User: The target is small ribosomal subunit protein eS7 from Secale cereale.

Target sequence: MYTARKKIQKDKGLEPSEFEDTVAQAFFDLENGNQELKSDVKDLYINAAFQMDVAGNRKAVVIHVPYRLRKNFRKIHVRLVRELEKKFSGKDVVIVATRRIVRPPKKGSAVVRPRTRTLTAVHDGLLEDVVYPAEIVGKRVRYRLDGSKIIKIFLDPMERNNTEYKLDTFTAVYRRLCGKDVVYEYPVAETA

Starting minibinder: DLYIPGVELEVDLDFRNKIIRAYITPPRISQEELQRIIRRIRREDYGRYGPDYEFHPYVPYRN

This is the structural model for those sequences.
């Protein structure tokens, strides 16, 4: 009850949704019921979570975490996601760090501020989080004459076994977060 | 967002070697316009990769 609420912190006193409470409860349960993760999860919390459809039969749980905790989540990513996916049976878990275009002390929410360049950097960082633990080693953007573009993301095959089964989920989540369609490829994966 | 009417563009980023390759396929453009396009790609759309990245523009066909 109160202790599960310490696993989620919303901006400006917003209340967690019912689903967000469920995710916060899952983190609380891992802290208290998994001795191997307890110390690593103790100081972790999330900002938001939502569920979405991916392919007709699958769903994704997208969890937003504080950017300052990003490294701590990455340290335990594979173990954490494995445990969360057991809790959310049949769903792929994706963890992304919260990012925003902000000035330091004063709320610089003057919406006239930089747009495409800052937005593009946020979108690139979100993609890195979506595909983690895979490392993005390259990117190809083709801008066609009709104004459309094709984005291909090259992933390091080192983490192929942990990421290849989720590529459709990665595509759907990135489209949901950033409005961009990407295609993934593992370079040199099948030359031998 | 980078869209240049009448130009097909492919930008390949190699994050390990810190190289950006821009392949610019113009139908026919002046040298001045080509240099403007190159500067726009380098400075505005891909400038966030910083001075550590080598930038290589390629124009496969020139009259």
């Amino acid at each position: 009850m109160y202790t599960a609420r310490k696993k989620i912190q919303k901006d400006k006193g917003l209340e967690p949704s019912e689903f967000e409470d469920t995710v916060a409860q899952a983190f609380f349960d891992l802290e208290n019921g998994n001795q191997e993760l307890k110390s690593d999860v103790k100081d972790l919390y999330i900002n938001a979570a939502f569920q979405m459809d991916v392919a007709g039969n699958r769903k994704a749980v997208v969890i937003h975490v504080p950017y300052r905790l990003r490294k701590n989540f990455r340290k335990i990513h594979v173990r954490l996601v494995r445990e969360l996916e057991k809790k959310f049976s049949g769903k792929d878990v994706v963890i992304v760090a919260t990012r925003r275009i902000v000035r330091p002390p004063k709320k610089g929410s003057a919406v006239v501020r930089p747009r495409t360049r800052t937005l593009t950097a946020v979108h690139d960082g979100l993609l890195e989080d979506v595909v983690y633990p895979a490392e993005i080693v390259g990117k190809r953007v083709r801008y066609r004459l009709d104004g459309s573009k094709i984005i291909k993301i090259f992933l390091d095959p080192m983490e192929r076994n942990n990421t290849e089964y989720k590529l459709d989920t990665f595509t759907a989540v990135y489209r949901r977060l950033c409005g961009k369609d990407v295609v993934y490829e593992y370079p040199v994966a099948e030359t031998a | 967002d980078l869209y240049i009417p009448g130009v097909e563009l492919e930008v390949d980023l190699d994050f390990r070697n810190k190289i950006i390759r821009a392949y610019i396929t113009p139908p026919r453009i002046s040298q001045e316009e080509l240099q403007r396009i190159i500067r726009r790609i380098r400075r505005e759309d891909y400038g966030r990769y910083g001075p550590d990245y080598e930038f290589h523009p390629y124009v496969p066909y020139r009259n």

Model: All structures and binding effects here are computed predictions, not measurements.

User: The first mutant changes binder glutamate 10 to glutamine, leucine 13 to valine and glutamine 31 to glutamate. Glu10 forms salt bridges with target Arg140 and Arg142, Leu13 rests against target Lys139, and Gln31 has no lasting contact. Keep or toss?

Model: Keep; predicted binding improves slightly, making this the reference. Gln10 still lies against target Arg140 without the salt bridges, and Val13 retains only the backbone hydrogen bond to target Lys139. These losses don't explain the gain.

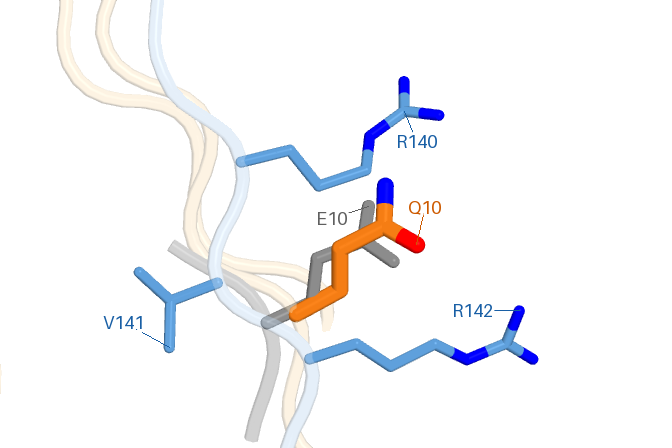
Binder glutamate 10 to glutamine, with the old side chain gray, the new one orange, and target Arg140, Val141 and Arg142 blue. Here and below, any dashes link polar atoms that lie close in one sampled model; the description keeps to bonds found in a majority of the models.

User: Next are leucine 2 to isoleucine, valine 13 to leucine and arginine 43 to lysine. Leu2 touches target Tyr143, Val13 pairs with the target backbone, and Arg43 has no steady partner. Tighter or looser?

Model: Neither; it is predicted to bind about as well, so the reference stays. Ile2 keeps its contact, Leu13 leans on target Lys139, and Lys43 gains a backbone hydrogen bond with target Arg117. Losses elsewhere may offset these additions.

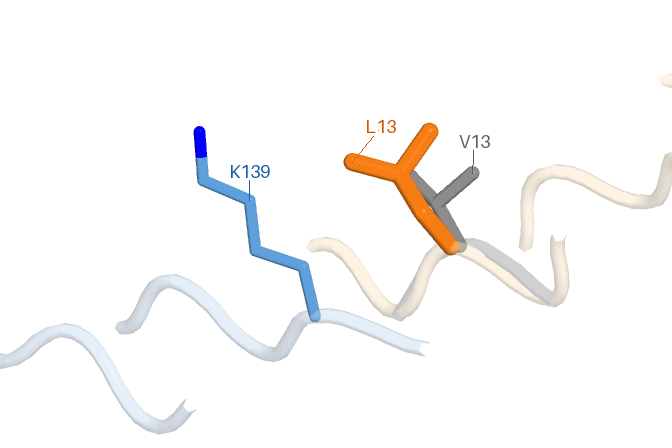
Binder valine 13 to leucine, beside target Lys139.

User: Consider glycine 6 to glutamine, leucine 9 to isoleucine and phenylalanine 15 to leucine. Gly6 grazes target Leu145, Leu9 pairs with target Tyr143, and Phe15 covers target Ile136 through Lys139. Before I order it, does binding suffer?

Model: No, the prediction is essentially neutral, and the reference stands. Gln6 and Ile9 preserve their contacts, while Leu15 loses only target Lys139. An aromatic ring seems dispensable at position 15.

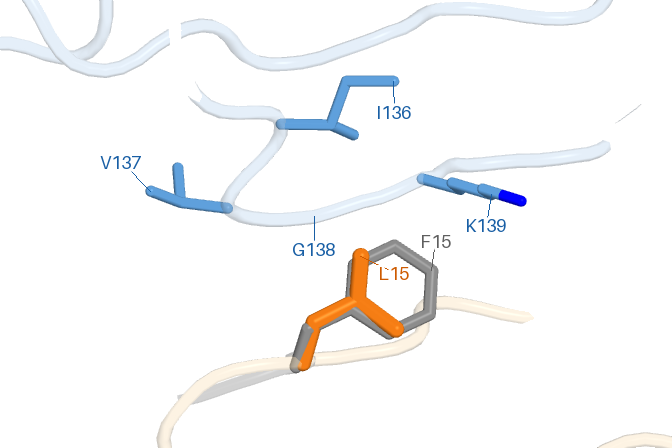
Binder phenylalanine 15 to leucine, with target Ile136 through Lys139.

User: What's the outcome of aspartate 1 to valine with glutamine 10 to tryptophan? Asp1 brushes target Tyr143, and Gln10 lies against target Arg140.

Model: A reduction in predicted binding. Val1 grazes target Lys149, and Trp10 rests on target Arg142 instead. The bulky ring may suit this charged stretch poorly, though either replacement could be responsible.

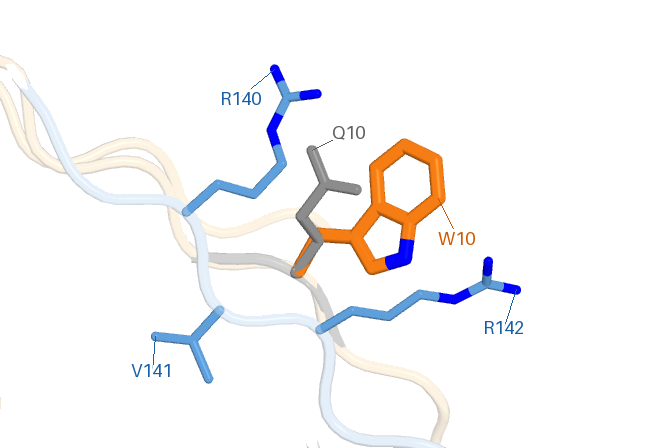
Binder glutamine 10 to tryptophan, with target Arg140 through Arg142.

User: In the binder's helix, Tyr46 has no steady target contact and Gly47 makes a backbone hydrogen bond with target Arg115. Would tyrosine 46 to arginine with glycine 47 to alanine bind better or worse?

Model: Slightly better in the prediction, and this becomes the reference. Ala47 keeps the bond, and Arg46 finds no partner. Alanine favors helices more than glycine does, which may contribute.

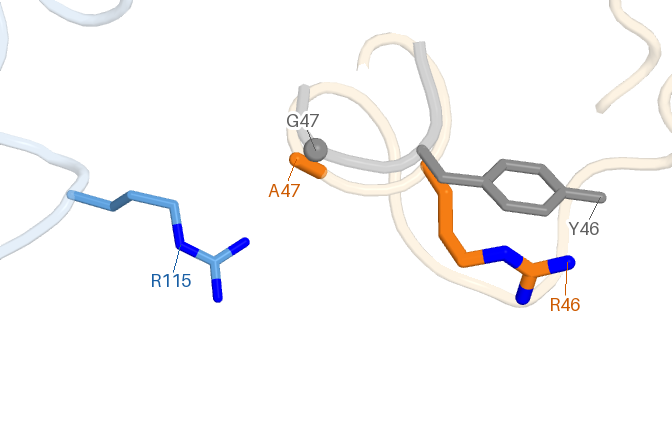
Binder glycine 47 to alanine and tyrosine 46 to arginine, near target Arg115.

User: Now glycine 6 to alanine, glutamate 8 to tyrosine, valine 13 to glutamate and arginine 16 to leucine. Gly6 and Glu8 sit by target Leu145, Val13 pairs with target Lys139, and Arg16 forms salt bridges with target Glu135 and Asp156. Keep or toss?

Model: Toss; predicted binding worsens greatly. The binder cannot be placed reliably, so its new contacts are unknown. Leucine cannot make Arg16's salt bridges, a plausible cause among four replacements.

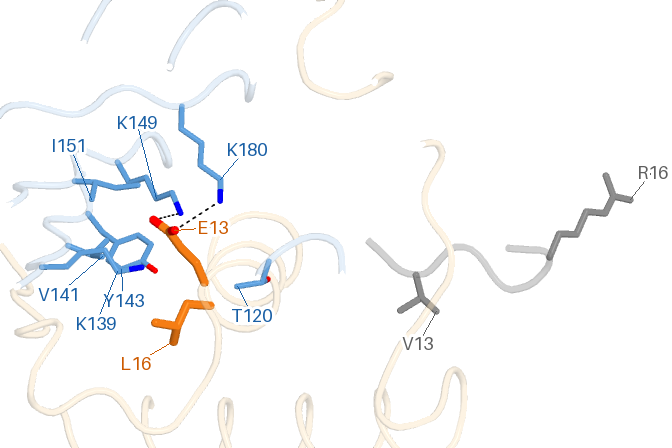
Binder valine 13 to glutamate and arginine 16 to leucine, with the old binder overlaid on the new pose and target residues including Lys139, Val141 and Tyr143.

User: Take leucine 2 to isoleucine, arginine 16 to leucine and arginine 62 to tyrosine. Leu2 touches target Tyr143, Arg16 holds the two target acids, and Arg62 lies near the binder's end. Actually, first take arginine 46 to glutamine, proline 51 to isoleucine, tyrosine 53 to lysine and proline 60 to arginine, none of which steadily touches the target. Do these four alone bind more tightly or loosely?

Model: More tightly, by prediction, giving a new reference. The new residues make no steady contact either, but binder Tyr49 now hydrogen-bonds to target Lys139, and binder Arg62 settles against target Leu145. Removing two prolines may let the backbone adjust, though no replacement is isolated.

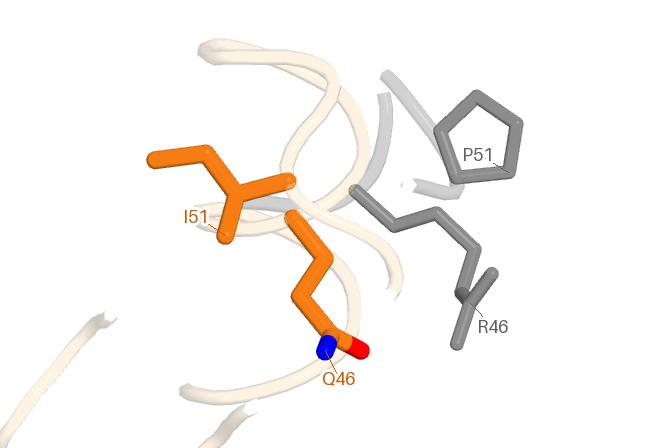
Binder arginine 46 to glutamine and proline 51 to isoleucine, with no target residue near enough to draw.

User: Back to leucine 2 to isoleucine, arginine 16 to leucine and arginine 62 to tyrosine, with Arg62 now on target Leu145. Does that hurt binding?

Model: Yes, predicted binding suffers badly, and no trustworthy pose emerges. Ile2 appears in a neutral mutant above, so suspicion falls on the lost arginines, especially Arg16 with its salt bridges.

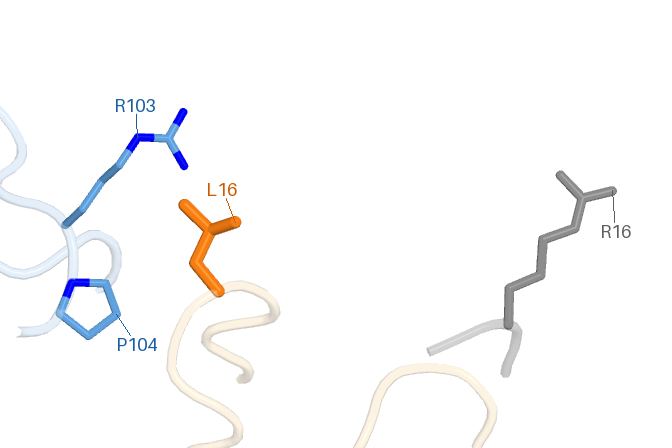
Binder arginine 16 to leucine, with the old binder overlaid on the new pose near target Arg103 and Pro104.

User: What comes of aspartate 45 to leucine with tyrosine 61 to phenylalanine? Neither binder residue has a lasting target contact.

Model: A large reduction in predicted binding. Neither new residue engages the target. Binder Arg62 leaves target Leu145, while binder Glu8 gains a salt bridge to target Arg144. The contacts don't explain so large a drop.

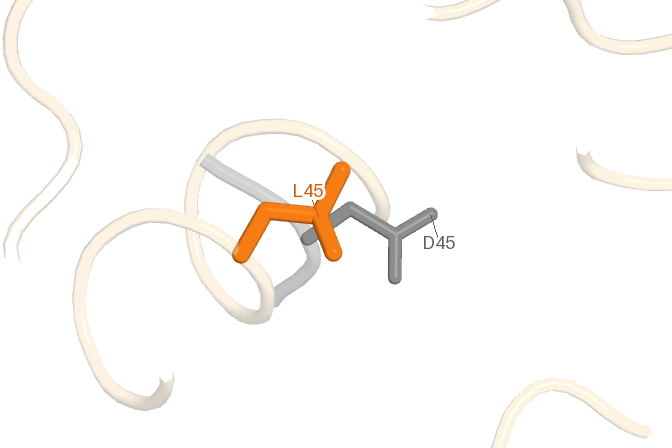
Binder aspartate 45 to leucine, with no target residue within drawing range.

User: Would leucine 2 to valine with aspartate 12 to tyrosine bind better or worse? Leu2 rests on target Tyr143, and Asp12 forms a salt bridge with target Arg140.

Model: Far worse than the reference, as modelled. Val2 hardly reaches target Tyr143. Tyr12 lies against target Arg140 and Phe154 but cannot pair charges. The shorter side chain at 2 and the missing acid at 12 may both matter.

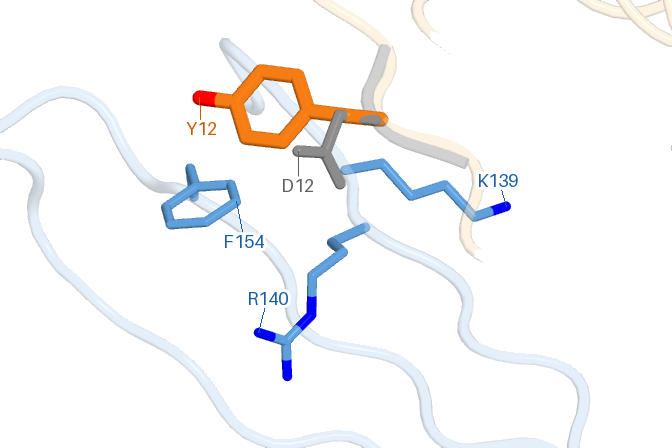
Binder aspartate 12 to tyrosine, with target Lys139, Arg140 and Phe154.

User: Next are valine 13 to lysine and arginine 16 to valine. Val13 pairs with target Lys139, and Arg16 bridges target Glu135 and Asp156. Keep or toss?

Model: Toss; predicted binding falls sharply, with no dependable pose. Losing Arg16 is again a likely cause, and Lys13 might also be repelled by target Lys139.

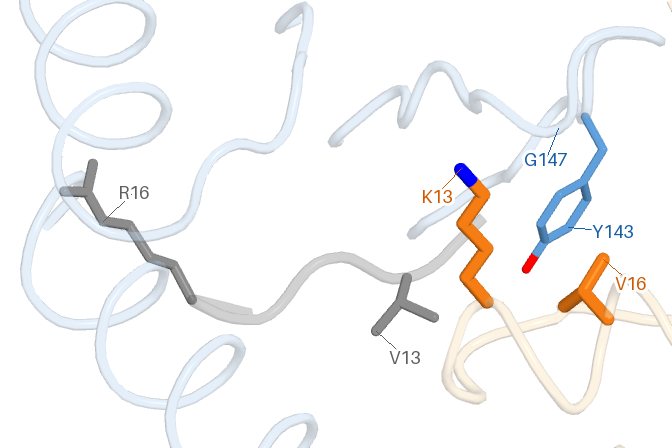
Binder arginine 16 to valine and valine 13 to lysine, with the old binder overlaid on the new pose near target Tyr143 and Gly147.

User: Consider glutamine 10 to glutamate, valine 11 to isoleucine and tyrosine 49 to histidine. Gln10 touches target Arg140, Val11 pairs with target Val141, and Tyr49 hydrogen-bonds to target Lys139. Tighter or looser?

Model: Looser, by prediction. Glu10 restores both salt bridges and Ile11 keeps the backbone pairing, but His49 loses the hydrogen bond and only skims target Arg115. That loss may contribute.

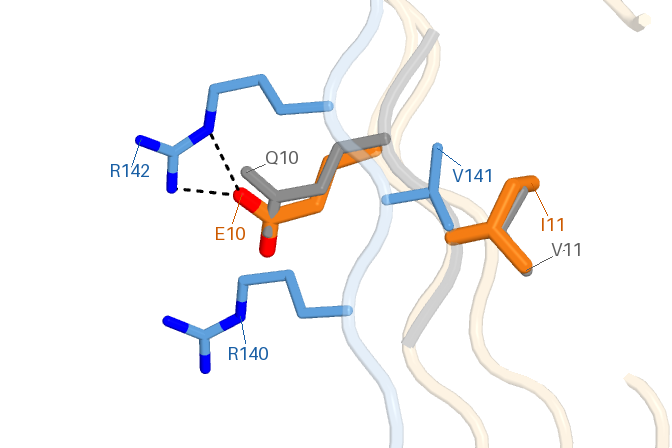
Binder glutamine 10 to glutamate and valine 11 to isoleucine, with target Arg140 through Arg142.

User: Phe15 covers target Ile136 through Lys139, and Ala47 now just brushes target Arg115. Before I order phenylalanine 15 to methionine with alanine 47 to histidine, does it hurt binding?

Model: Yes, predicted binding suffers greatly. Met15 loses target Lys139, and His47 still only brushes target Arg115. The neutral Leu15 mutant loses that same contact, so methionine's flexibility or histidine's fit in the helix seems a likelier cause.

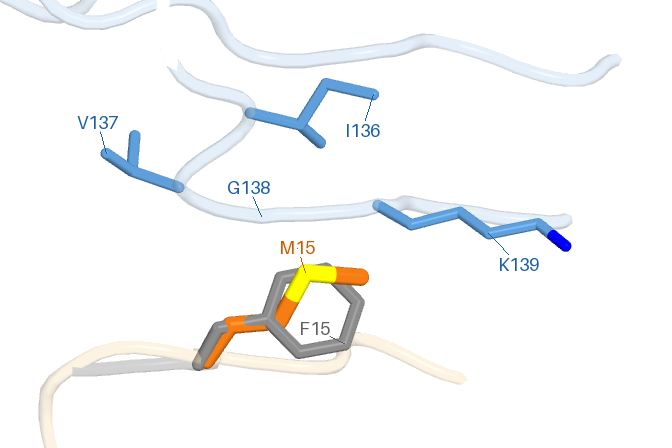
Binder phenylalanine 15 to methionine, with target Ile136 through Lys139.

User: Now tyrosine 3 to histidine, glutamine 10 to glutamate, valine 13 to leucine and lysine 53 to tyrosine. Tyr3 hydrogen-bonds to target Leu145's backbone, Gln10 and Val13 meet target Arg140 and Lys139, and Lys53 has no target partner. What's the outcome?

Model: A slight reduction in predicted binding. His3 still touches target Gly147 but loses the hydrogen bond. Glu10 and Leu13 regain their starting contacts, and Tyr53 makes none. The lost bond is a doubtful explanation, since the neutral second mutant lacks it too.

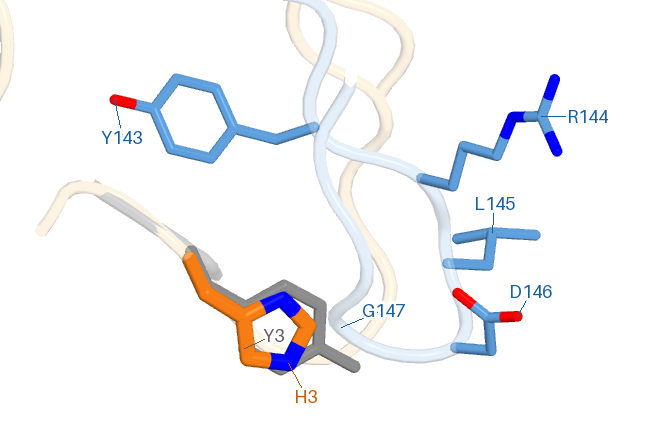
Binder tyrosine 3 to histidine, with target Tyr143 through Gly147.

User: Would glutamine 10 to glutamate, valine 13 to leucine and isoleucine 51 to aspartate bind better or worse? The first two meet target Arg140 and Lys139, while Ile51 has no steady contact.

Model: Far worse, as computed. Glu10 bridges to target Arg140, Leu13 leans on target Lys139, and Asp51 grazes target Arg115, while binder Arg48 leaves target Thr120. The previous mutant shares Glu10 and Leu13 and slips only slightly, which points toward position 51.

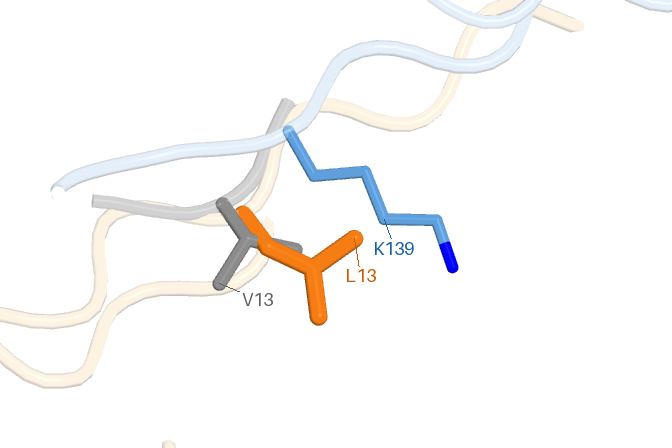
Binder valine 13 to leucine, next to target Lys139.

User: Isoleucine 41 to valine, glutamate 54 to valine, histidine 56 to phenylalanine and tyrosine 61 to phenylalanine all replace binder residues without lasting target contacts. Keep or toss?

Model: Toss; predicted binding worsens. The new residues also stay unengaged, yet binder Arg16 loses target Glu135 and binder Arg48 loses target Thr120. An indirect effect through the binder's fold is possible.

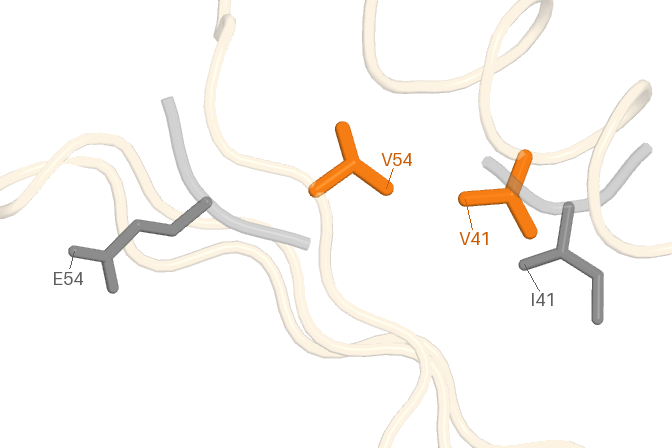
Binder isoleucine 41 to valine and glutamate 54 to valine, with no target residue close enough to show.

User: Take glutamine 10 to glutamate with isoleucine 51 to proline. Gln10 touches target Arg140, and Ile51 has no target partner. Tighter or looser?

Model: Much looser, by prediction. Glu10 bridges target Arg140 and Arg142, Pro51 skims target Arg115, and binder Tyr49 and Arg62 lose the contacts they gain in the mutant introducing Ile51. Proline may constrain that loop unfavorably, though Glu10 could share the blame.

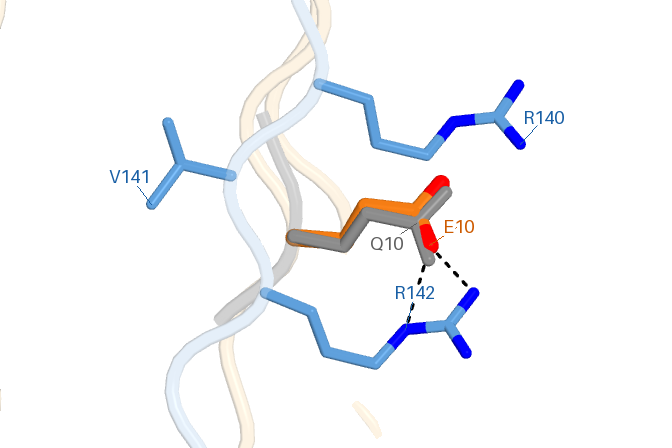
Binder glutamine 10 to glutamate, with target Arg140 through Arg142.

User: Which design is best overall, and what does this target want?

Model: The seventh mutant, predicted to bind far better than the start. It carries Gln10, Val13, Glu31, Gln46, Ala47, Ile51, Lys53 and Arg60.

Final sequence: DLYIPGVELQVDVDFRNKIIRAYITPPRISEEELQRIIRRIRREDQARYGIDKEFHPYVRYRN

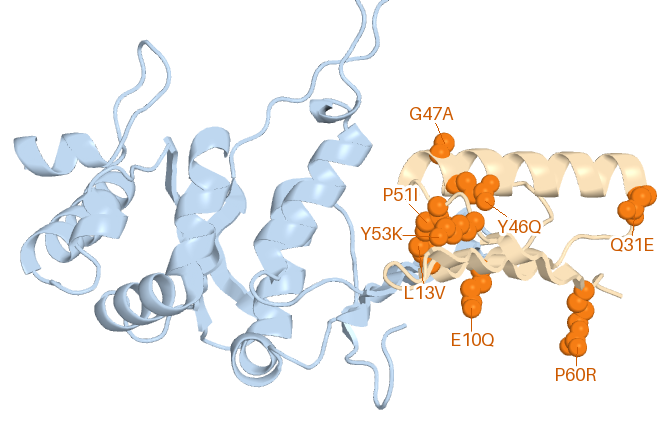
The final complex, with the target pale blue, the binder pale orange, and side chains that differ from the start as orange spheres.

The predictions favor a binder strand whose positions 9, 11 and 13 pair backbone to backbone with target Tyr143, Val141 and Lys139. Around it, they favor leucine or isoleucine at 2, phenylalanine or leucine at 15, aspartate at 12 facing target Arg140, and arginine at 16 facing target Glu135 and Asp156. Binder Tyr3, Arg48, Tyr49 and Arg62 extend the interface, and Ile51 seems to help indirectly.

They disfavor hydrophobic replacements for Arg16, and aspartate or proline at 51. Glutamate at 10 shows no predicted advantage over glutamine despite its salt bridges. Every mutant combines replacements, so each single-position preference remains an inference.